# Antibody changes against an AbiEii/AbiGii family nucleotidyl transferase

A lysine in the target's C-terminal helix sits surrounded by the starting antibody's light-chain loops. The target is a nucleotidyl transferase of the AbiEii/AbiGii toxin family from the DPANN group, possibly just one domain of it, and the binder is an Fv. All structures and binding effects here are computational predictions, with no experiments behind them.

Target sequence: MSKVIPQLFSDVPLFILIILDEKEIFAEKIRALVSRSEARDLYDVWILLNKKVEIDKKLILEKLKEENKRLSDLKLPSKEEYTNNLKQLVSFVPSYEQVKKEVLELIKKIK

Starting Fv, numbered sequentially along each chain: VH: DVHLQESGPGLVKPSQSLSLTCYVTGYSITEYYFWTWIRQFPGNKLEWMGYIDWDGITEYNPSLKNRISITRDTSKNQFFLKLNSVTAEDTASYYCAAGNVVEGFPLAYWGQGTTLTVSS VL: QIVLTQSPAIMSASPGEKVTLTCSASSTIENGDLYWYQQKPGSSPKLWIYSTSNLASGVPARFSGSGSGTSYSLTISSLEAEDGASYFCHQDENFILTFGGGTKLEIK

That lysine, target K108, forms salt bridges with light-chain D33 and D92. Nearby, heavy-chain CDR-H2 meets target Y96 and K100, while CDR-H1 reaches the target loop at K75 and L76. The starting Fv serves as the current lead until a design improves on it.

## Heavy-chain Y32G and D55E, light-chain F95Y

The model suggests that these changes leave affinity far lower than before. In the current lead, heavy-chain Y32 hydrogen-bonds to the target L76 backbone, heavy-chain D55 pairs with target K100, and light-chain F95 lies against the target helix. The variant cannot be placed reliably, so the fate of those contacts is unknown.

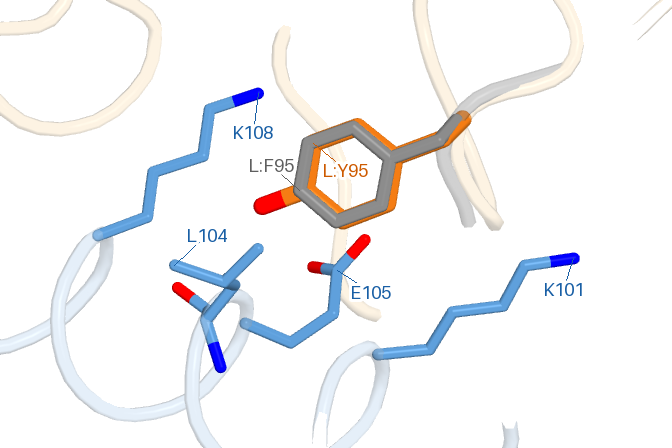
Light-chain F95Y beside target K101, L104, E105 and K108, with the old side chain gray, the new one orange and target residues blue. Here and below, any dashes link polar atoms that lie close in one sampled model; a bond that most other predictions lack is treated as absent in the text.

## Heavy-chain D55E

With D55E alone installed, the Fv is predicted to be an inferior binder. The aspartate hydrogen-bonds to target Y96 and bridges to K100. Glutamate keeps the charge but reaches farther, which may not suit this arrangement, though its position is too uncertain to tell.

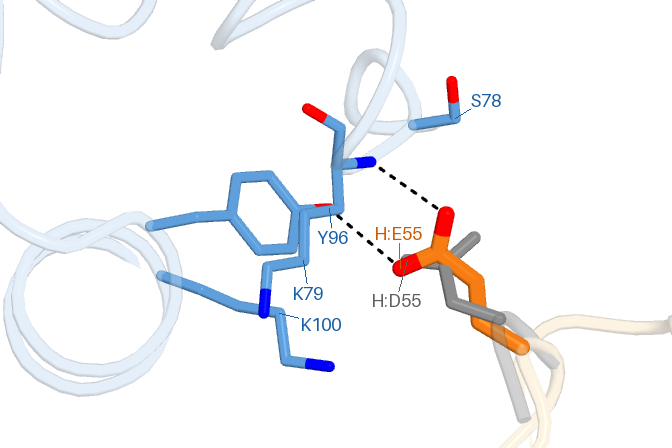
Heavy-chain D55E near target S78, K79, Y96 and K100.

## Heavy-chain G104N, light-chain E30Y and D33Y

Were the binder to take on these changes, the expected result would be a large loss of binding. Heavy-chain G104 and light-chain E30 only graze target K111 and K109, but D33 holds a salt bridge to K108. No dependable complex emerges; removing acids beside lysines is one plausible cause.

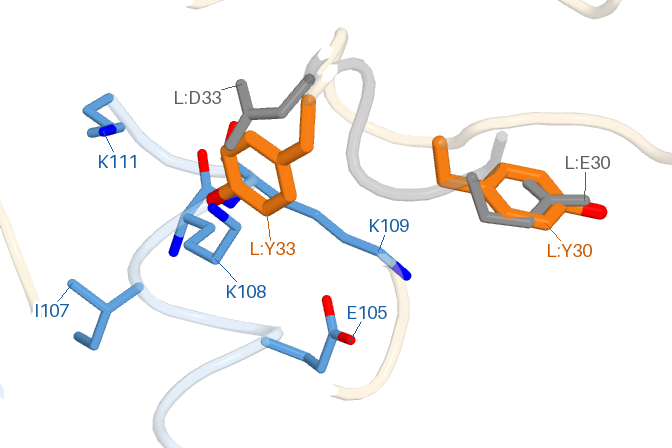
Light-chain D33Y and E30Y, laid onto the earlier design's pose, near target E105, K108 and K109.

## Heavy-chain D55E and V102L, light-chain Y35E and F95P

The computed outcome is a steep loss of binding. Besides lengthening heavy-chain D55 and V102, the design removes light-chain Y35's hydrogen bond to target K108 and the F95 ring that covers target K101, L104, E105 and K108. Its binding mode is unresolved, and no single change can be blamed.

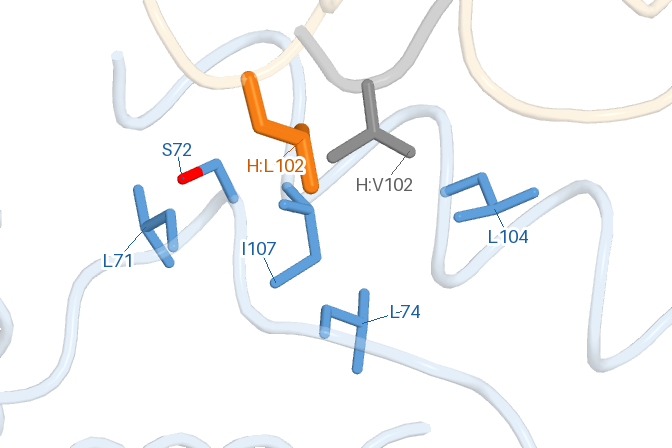
Heavy-chain V102L among target L71, S72, L74, L104 and I107.

## Heavy-chain Y32Q

The modeled complex suggests that Y32Q tightens binding relative to the current lead. Glutamine keeps the tyrosine's contact with target K75 and its hydrogen bond to the L76 backbone, while giving up packing on L76. Light-chain F95 also comes off target K108. A slimmer polar side chain may fit this loop more comfortably. This design becomes the current lead.

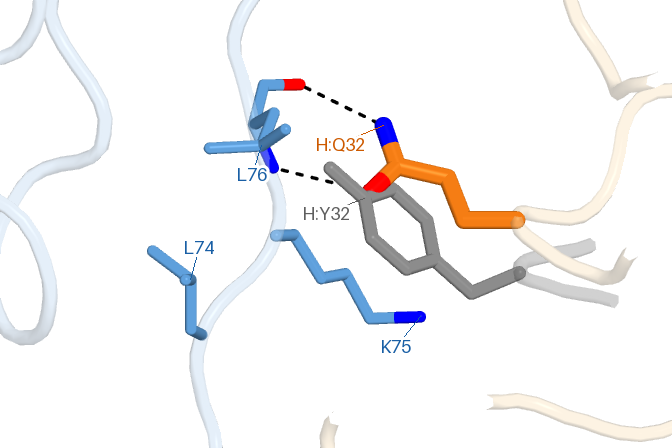
Heavy-chain Y32Q at target L74, K75 and L76.

## Heavy-chain V101A

The binder with V101A is predicted to roughly match the current lead. In CDR-H3, valine rests on target K108, whereas alanine only brushes L104. Heavy-chain Q32 adds a hydrogen bond to the target L74 backbone. The valine's bulk appears dispensable, but the current lead stays.

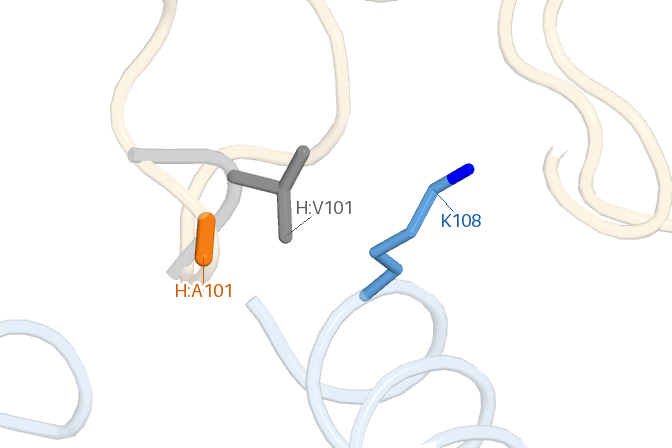
Heavy-chain V101A beside target K108.

## Heavy-chain D55E, V101A and V102A

The model suggests that this combination raises affinity. E55 trades the aspartate's contacts with target Y96 and K100 for a hydrogen bond to the K79 backbone. A101 leaves target K108, and A102 keeps S72 but loses L74. Heavy-chain I57 also parts from target Y96, and heavy-chain D53 nears the like-charged target E97.

D55E alone is unfavorable in the starting Fv, so its effect probably depends on its surroundings: Q32 or the smaller CDR-H3 residues may let CDR-H2 settle differently. All three changes enter the current lead.

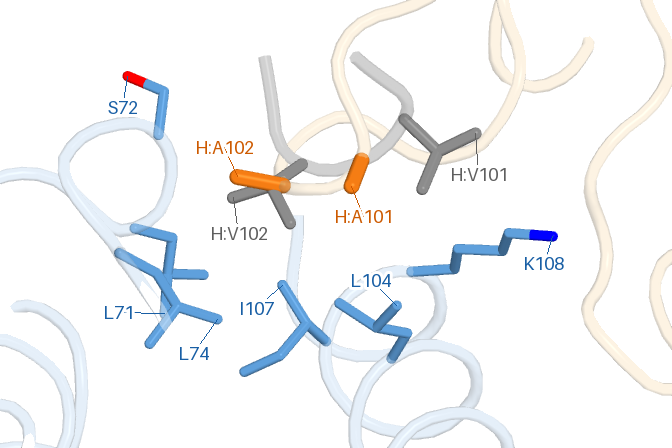
Heavy-chain V102A and V101A near target S72, L74, L104 and K108.

## Heavy-chain I57D and A108G, light-chain L34I

With these changes installed, the Fv is expected to be an equivalent binder. Heavy-chain I57 lies against target E97; aspartate there bridges to K79 and K100 but faces E97's negative charge, so attraction and repulsion may cancel. The other two positions make no lasting target contact. The current lead is unchanged.

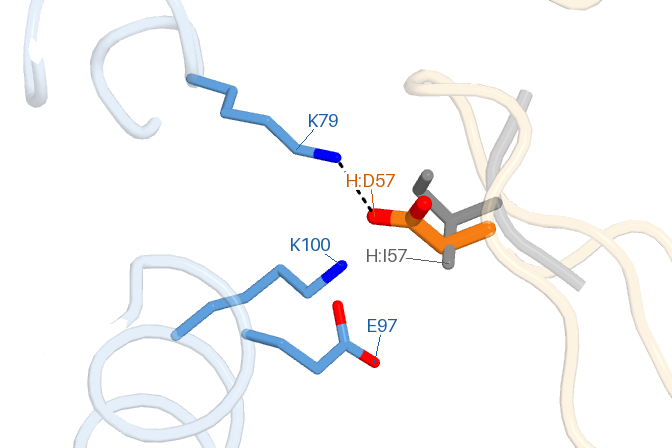
Heavy-chain I57D among target K79, E97 and K100.

## Heavy-chain G99A, A102V and F105L

Were the binder to adopt these CDR-H3 changes, the predicted result would be improved binding. The restored V102 touches target S72, as alanine does. Position 99 stays clear of the target, and L105 loses phenylalanine's faint contact with K108. Elsewhere, heavy-chain Q32 gains a hydrogen bond to the target L74 backbone and E55 meets target S78, while some packing on L76 and S72 disappears. Because the changed residues' own contacts explain little, loop shape may be responsible. This becomes the current lead.

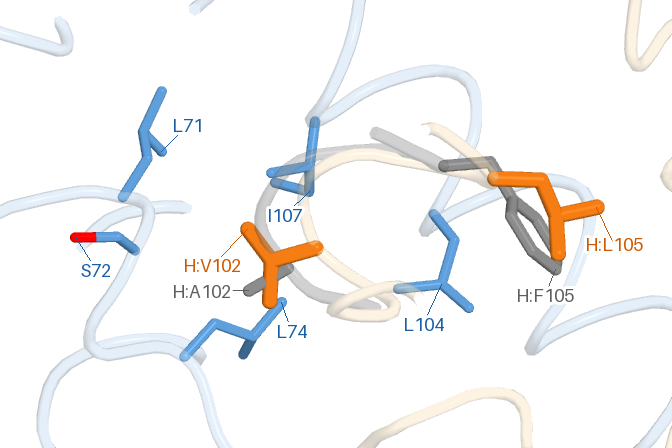
Heavy-chain A102V and F105L, with target L71, S72, L74, L104 and I107.

## Heavy-chain E55N and E103Q, light-chain D92N

The modeled outcome is a large loss of binding. Each change turns an acid into a neutral amide. Beforehand, heavy-chain E55 rests on target S78 and Y96, heavy-chain E103 skims K108, and light-chain D92 bridges to K108. The variant has no trustworthy placement, but weaker attraction to a lysine-rich surface is a reasonable inference.

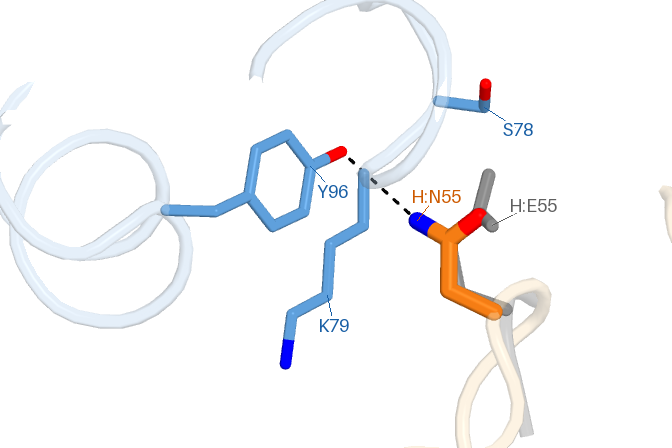
Heavy-chain E55N near target S78, K79 and Y96.

## Heavy-chain A101G, light-chain N31M, D92V and F95L

The modeled complex suggests that these changes greatly loosen binding. Light-chain V92 cannot keep the salt bridge to target K108, and M31 loses asparagine's contact with E105. Light-chain L95 still lies on target K101, and heavy-chain G101 still grazes L104. Heavy-chain E59 also loses its bridge to target K101. The lost charge pairs probably contribute, although none is tested alone.

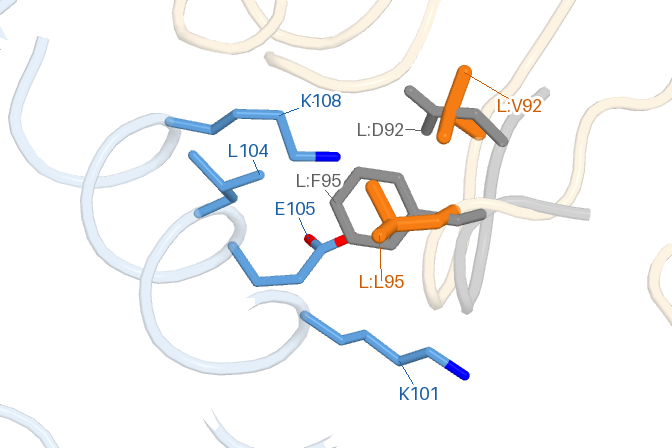
Light-chain F95L and D92V facing target K101, L104, E105 and K108.

## Light-chain L97V

The binder with L97V is expected to perform much like the current lead. Neither side chain at this CDR-L3 position stays in contact with the target, which fits a neutral result. The change is not kept.

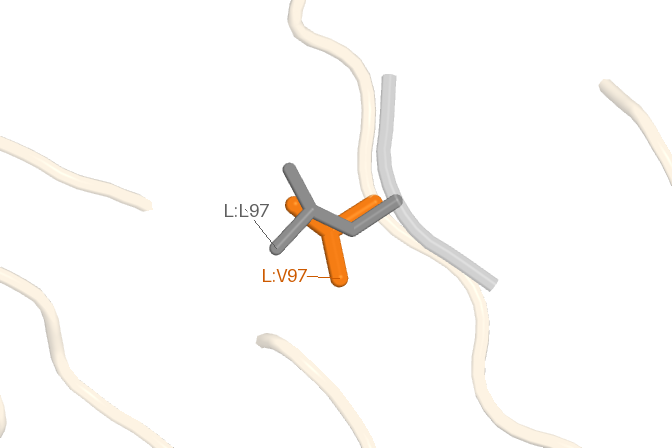
Light-chain L97V, with no target residue close enough to draw.

## Light-chain N31K, Y35K and D92F

The model suggests that these changes leave affinity far below the current lead's. K31 loses the contact with target E105, K35 loses a glancing one with K108, and F92 merely brushes K108 where aspartate forms a salt bridge. Adding positive charge while removing an acid probably works against this basic helix.

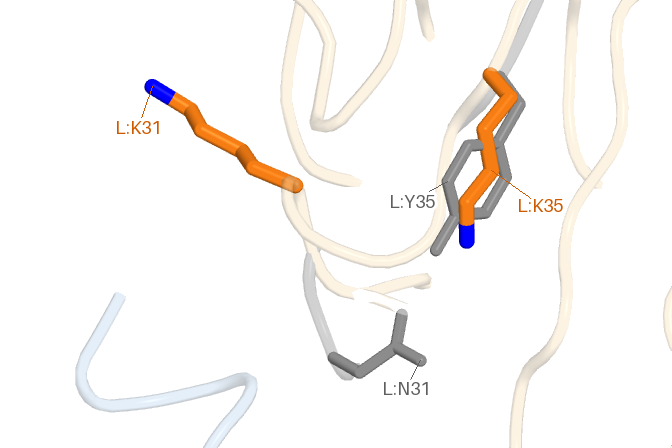
Light-chain N31K and Y35K, with the old binder laid onto the new pose and no target residue near enough to draw.

## Heavy-chain I57D, P106Q and A108G, light-chain L34I

With these changes installed, the Fv is predicted to be a superior binder. Heavy-chain D57 replaces isoleucine's packing on target E97 with a salt bridge to K79, though it remains near E97's charge. The other changed positions have no stable target contact, while heavy-chain A101 now settles against target L104.

Without P106Q, this set is neutral on an earlier lead. Replacing proline may relax CDR-H3, but that loop has also changed in between, so P106Q cannot take sole credit. All four changes join the current lead.

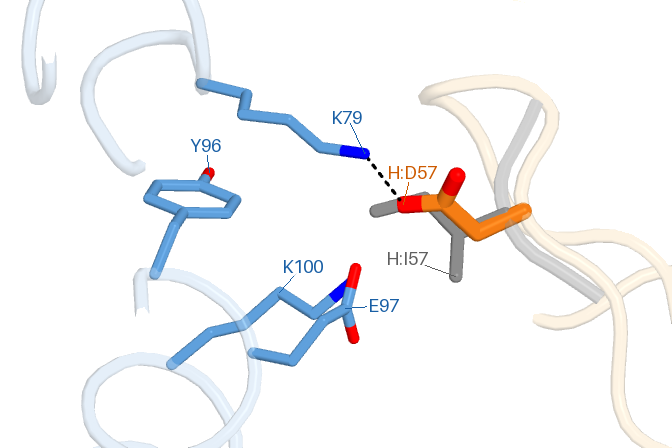
Heavy-chain I57D beside target K79, Y96, E97 and K100.

## Heavy-chain Q32I

Were the binder to take on Q32I, the computed result would be a severe loss of binding. Glutamine hydrogen-bonds to the backbone of target L74 and L76; isoleucine can only lean on L74. Heavy-chain E55 and D57 both lose their hold on target K79, despite new hydrophobic contacts from heavy-chain W54 and V102. Since tyrosine also bonds to this loop, a polar side chain at position 32 seems to help position the heavy chain.

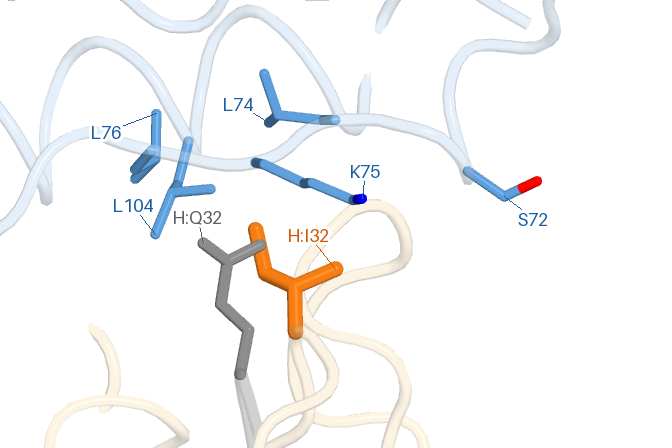
Heavy-chain Q32I near target L74, K75 and L76.

## Heavy-chain D53N and V102I, light-chain G32K and D33L

The predicted outcome is a large loss of binding. The design removes the acids bridging heavy-chain D53 to target K100 and light-chain D33 to K108. It also puts a lysine near K108 and enlarges heavy-chain V102 against target S72 and L74. Unfavorable charge is a plausible explanation, but the complex is too uncertain to confirm it.

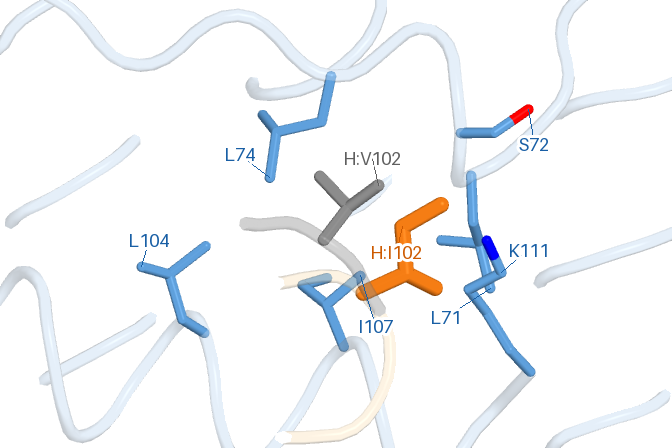
Heavy-chain V102I, laid onto the earlier design's pose, near target S72, L74, L104 and I107.

## The resulting Fv and what the target favors

The best design carries heavy-chain Y32Q, D55E, I57D, G99A, V101A, F105L, P106Q and A108G, plus light-chain L34I. It is predicted to bind far better than the start, with moderate confidence in its interface.

Final sequence: VH: DVHLQESGPGLVKPSQSLSLTCYVTGYSITEQYFWTWIRQFPGNKLEWMGYIDWEGDTEYNPSLKNRISITRDTSKNQFFLKLNSVTAEDTASYYCAAANAVEGLQLGYWGQGTTLTVSS VL: QIVLTQSPAIMSASPGEKVTLTCSASSTIENGDIYWYQQKPGSSPKLWIYSTSNLASGVPARFSGSGSGTSYSLTISSLEAEDGASYFCHQDENFILTFGGGTKLEIK

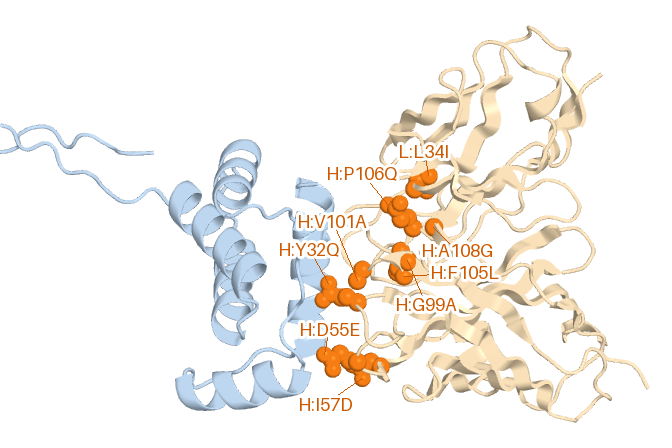
The final complex, with the target pale blue, the binder pale orange and side chains that differ from the start as orange spheres.

The predictions favor acids facing the target's lysines: light-chain D33 and D92 at K108, heavy-chain D53 at K100, D57 at K79 and E103 at K111. They also favor a hydrogen-bonding side chain at heavy-chain 32, preferably glutamine, for the target L74 and L76 backbone. Heavy-chain E55 suits target S78 and the K79 backbone, but appears to do so only in the altered heavy chain.

The modeled nonpolar contacts come from small residues at heavy-chain 101 and 102, against target L104, S72 and L74, and from aromatic heavy-chain W54 and light-chain F95 along the helix. Light-chain N31 adds a polar contact with target K109.

The predictions argue against a purely hydrophobic residue at heavy-chain 32. They also disfavor neutralizing the interface acids or adding lysines near target K108, although that evidence comes only from combined changes.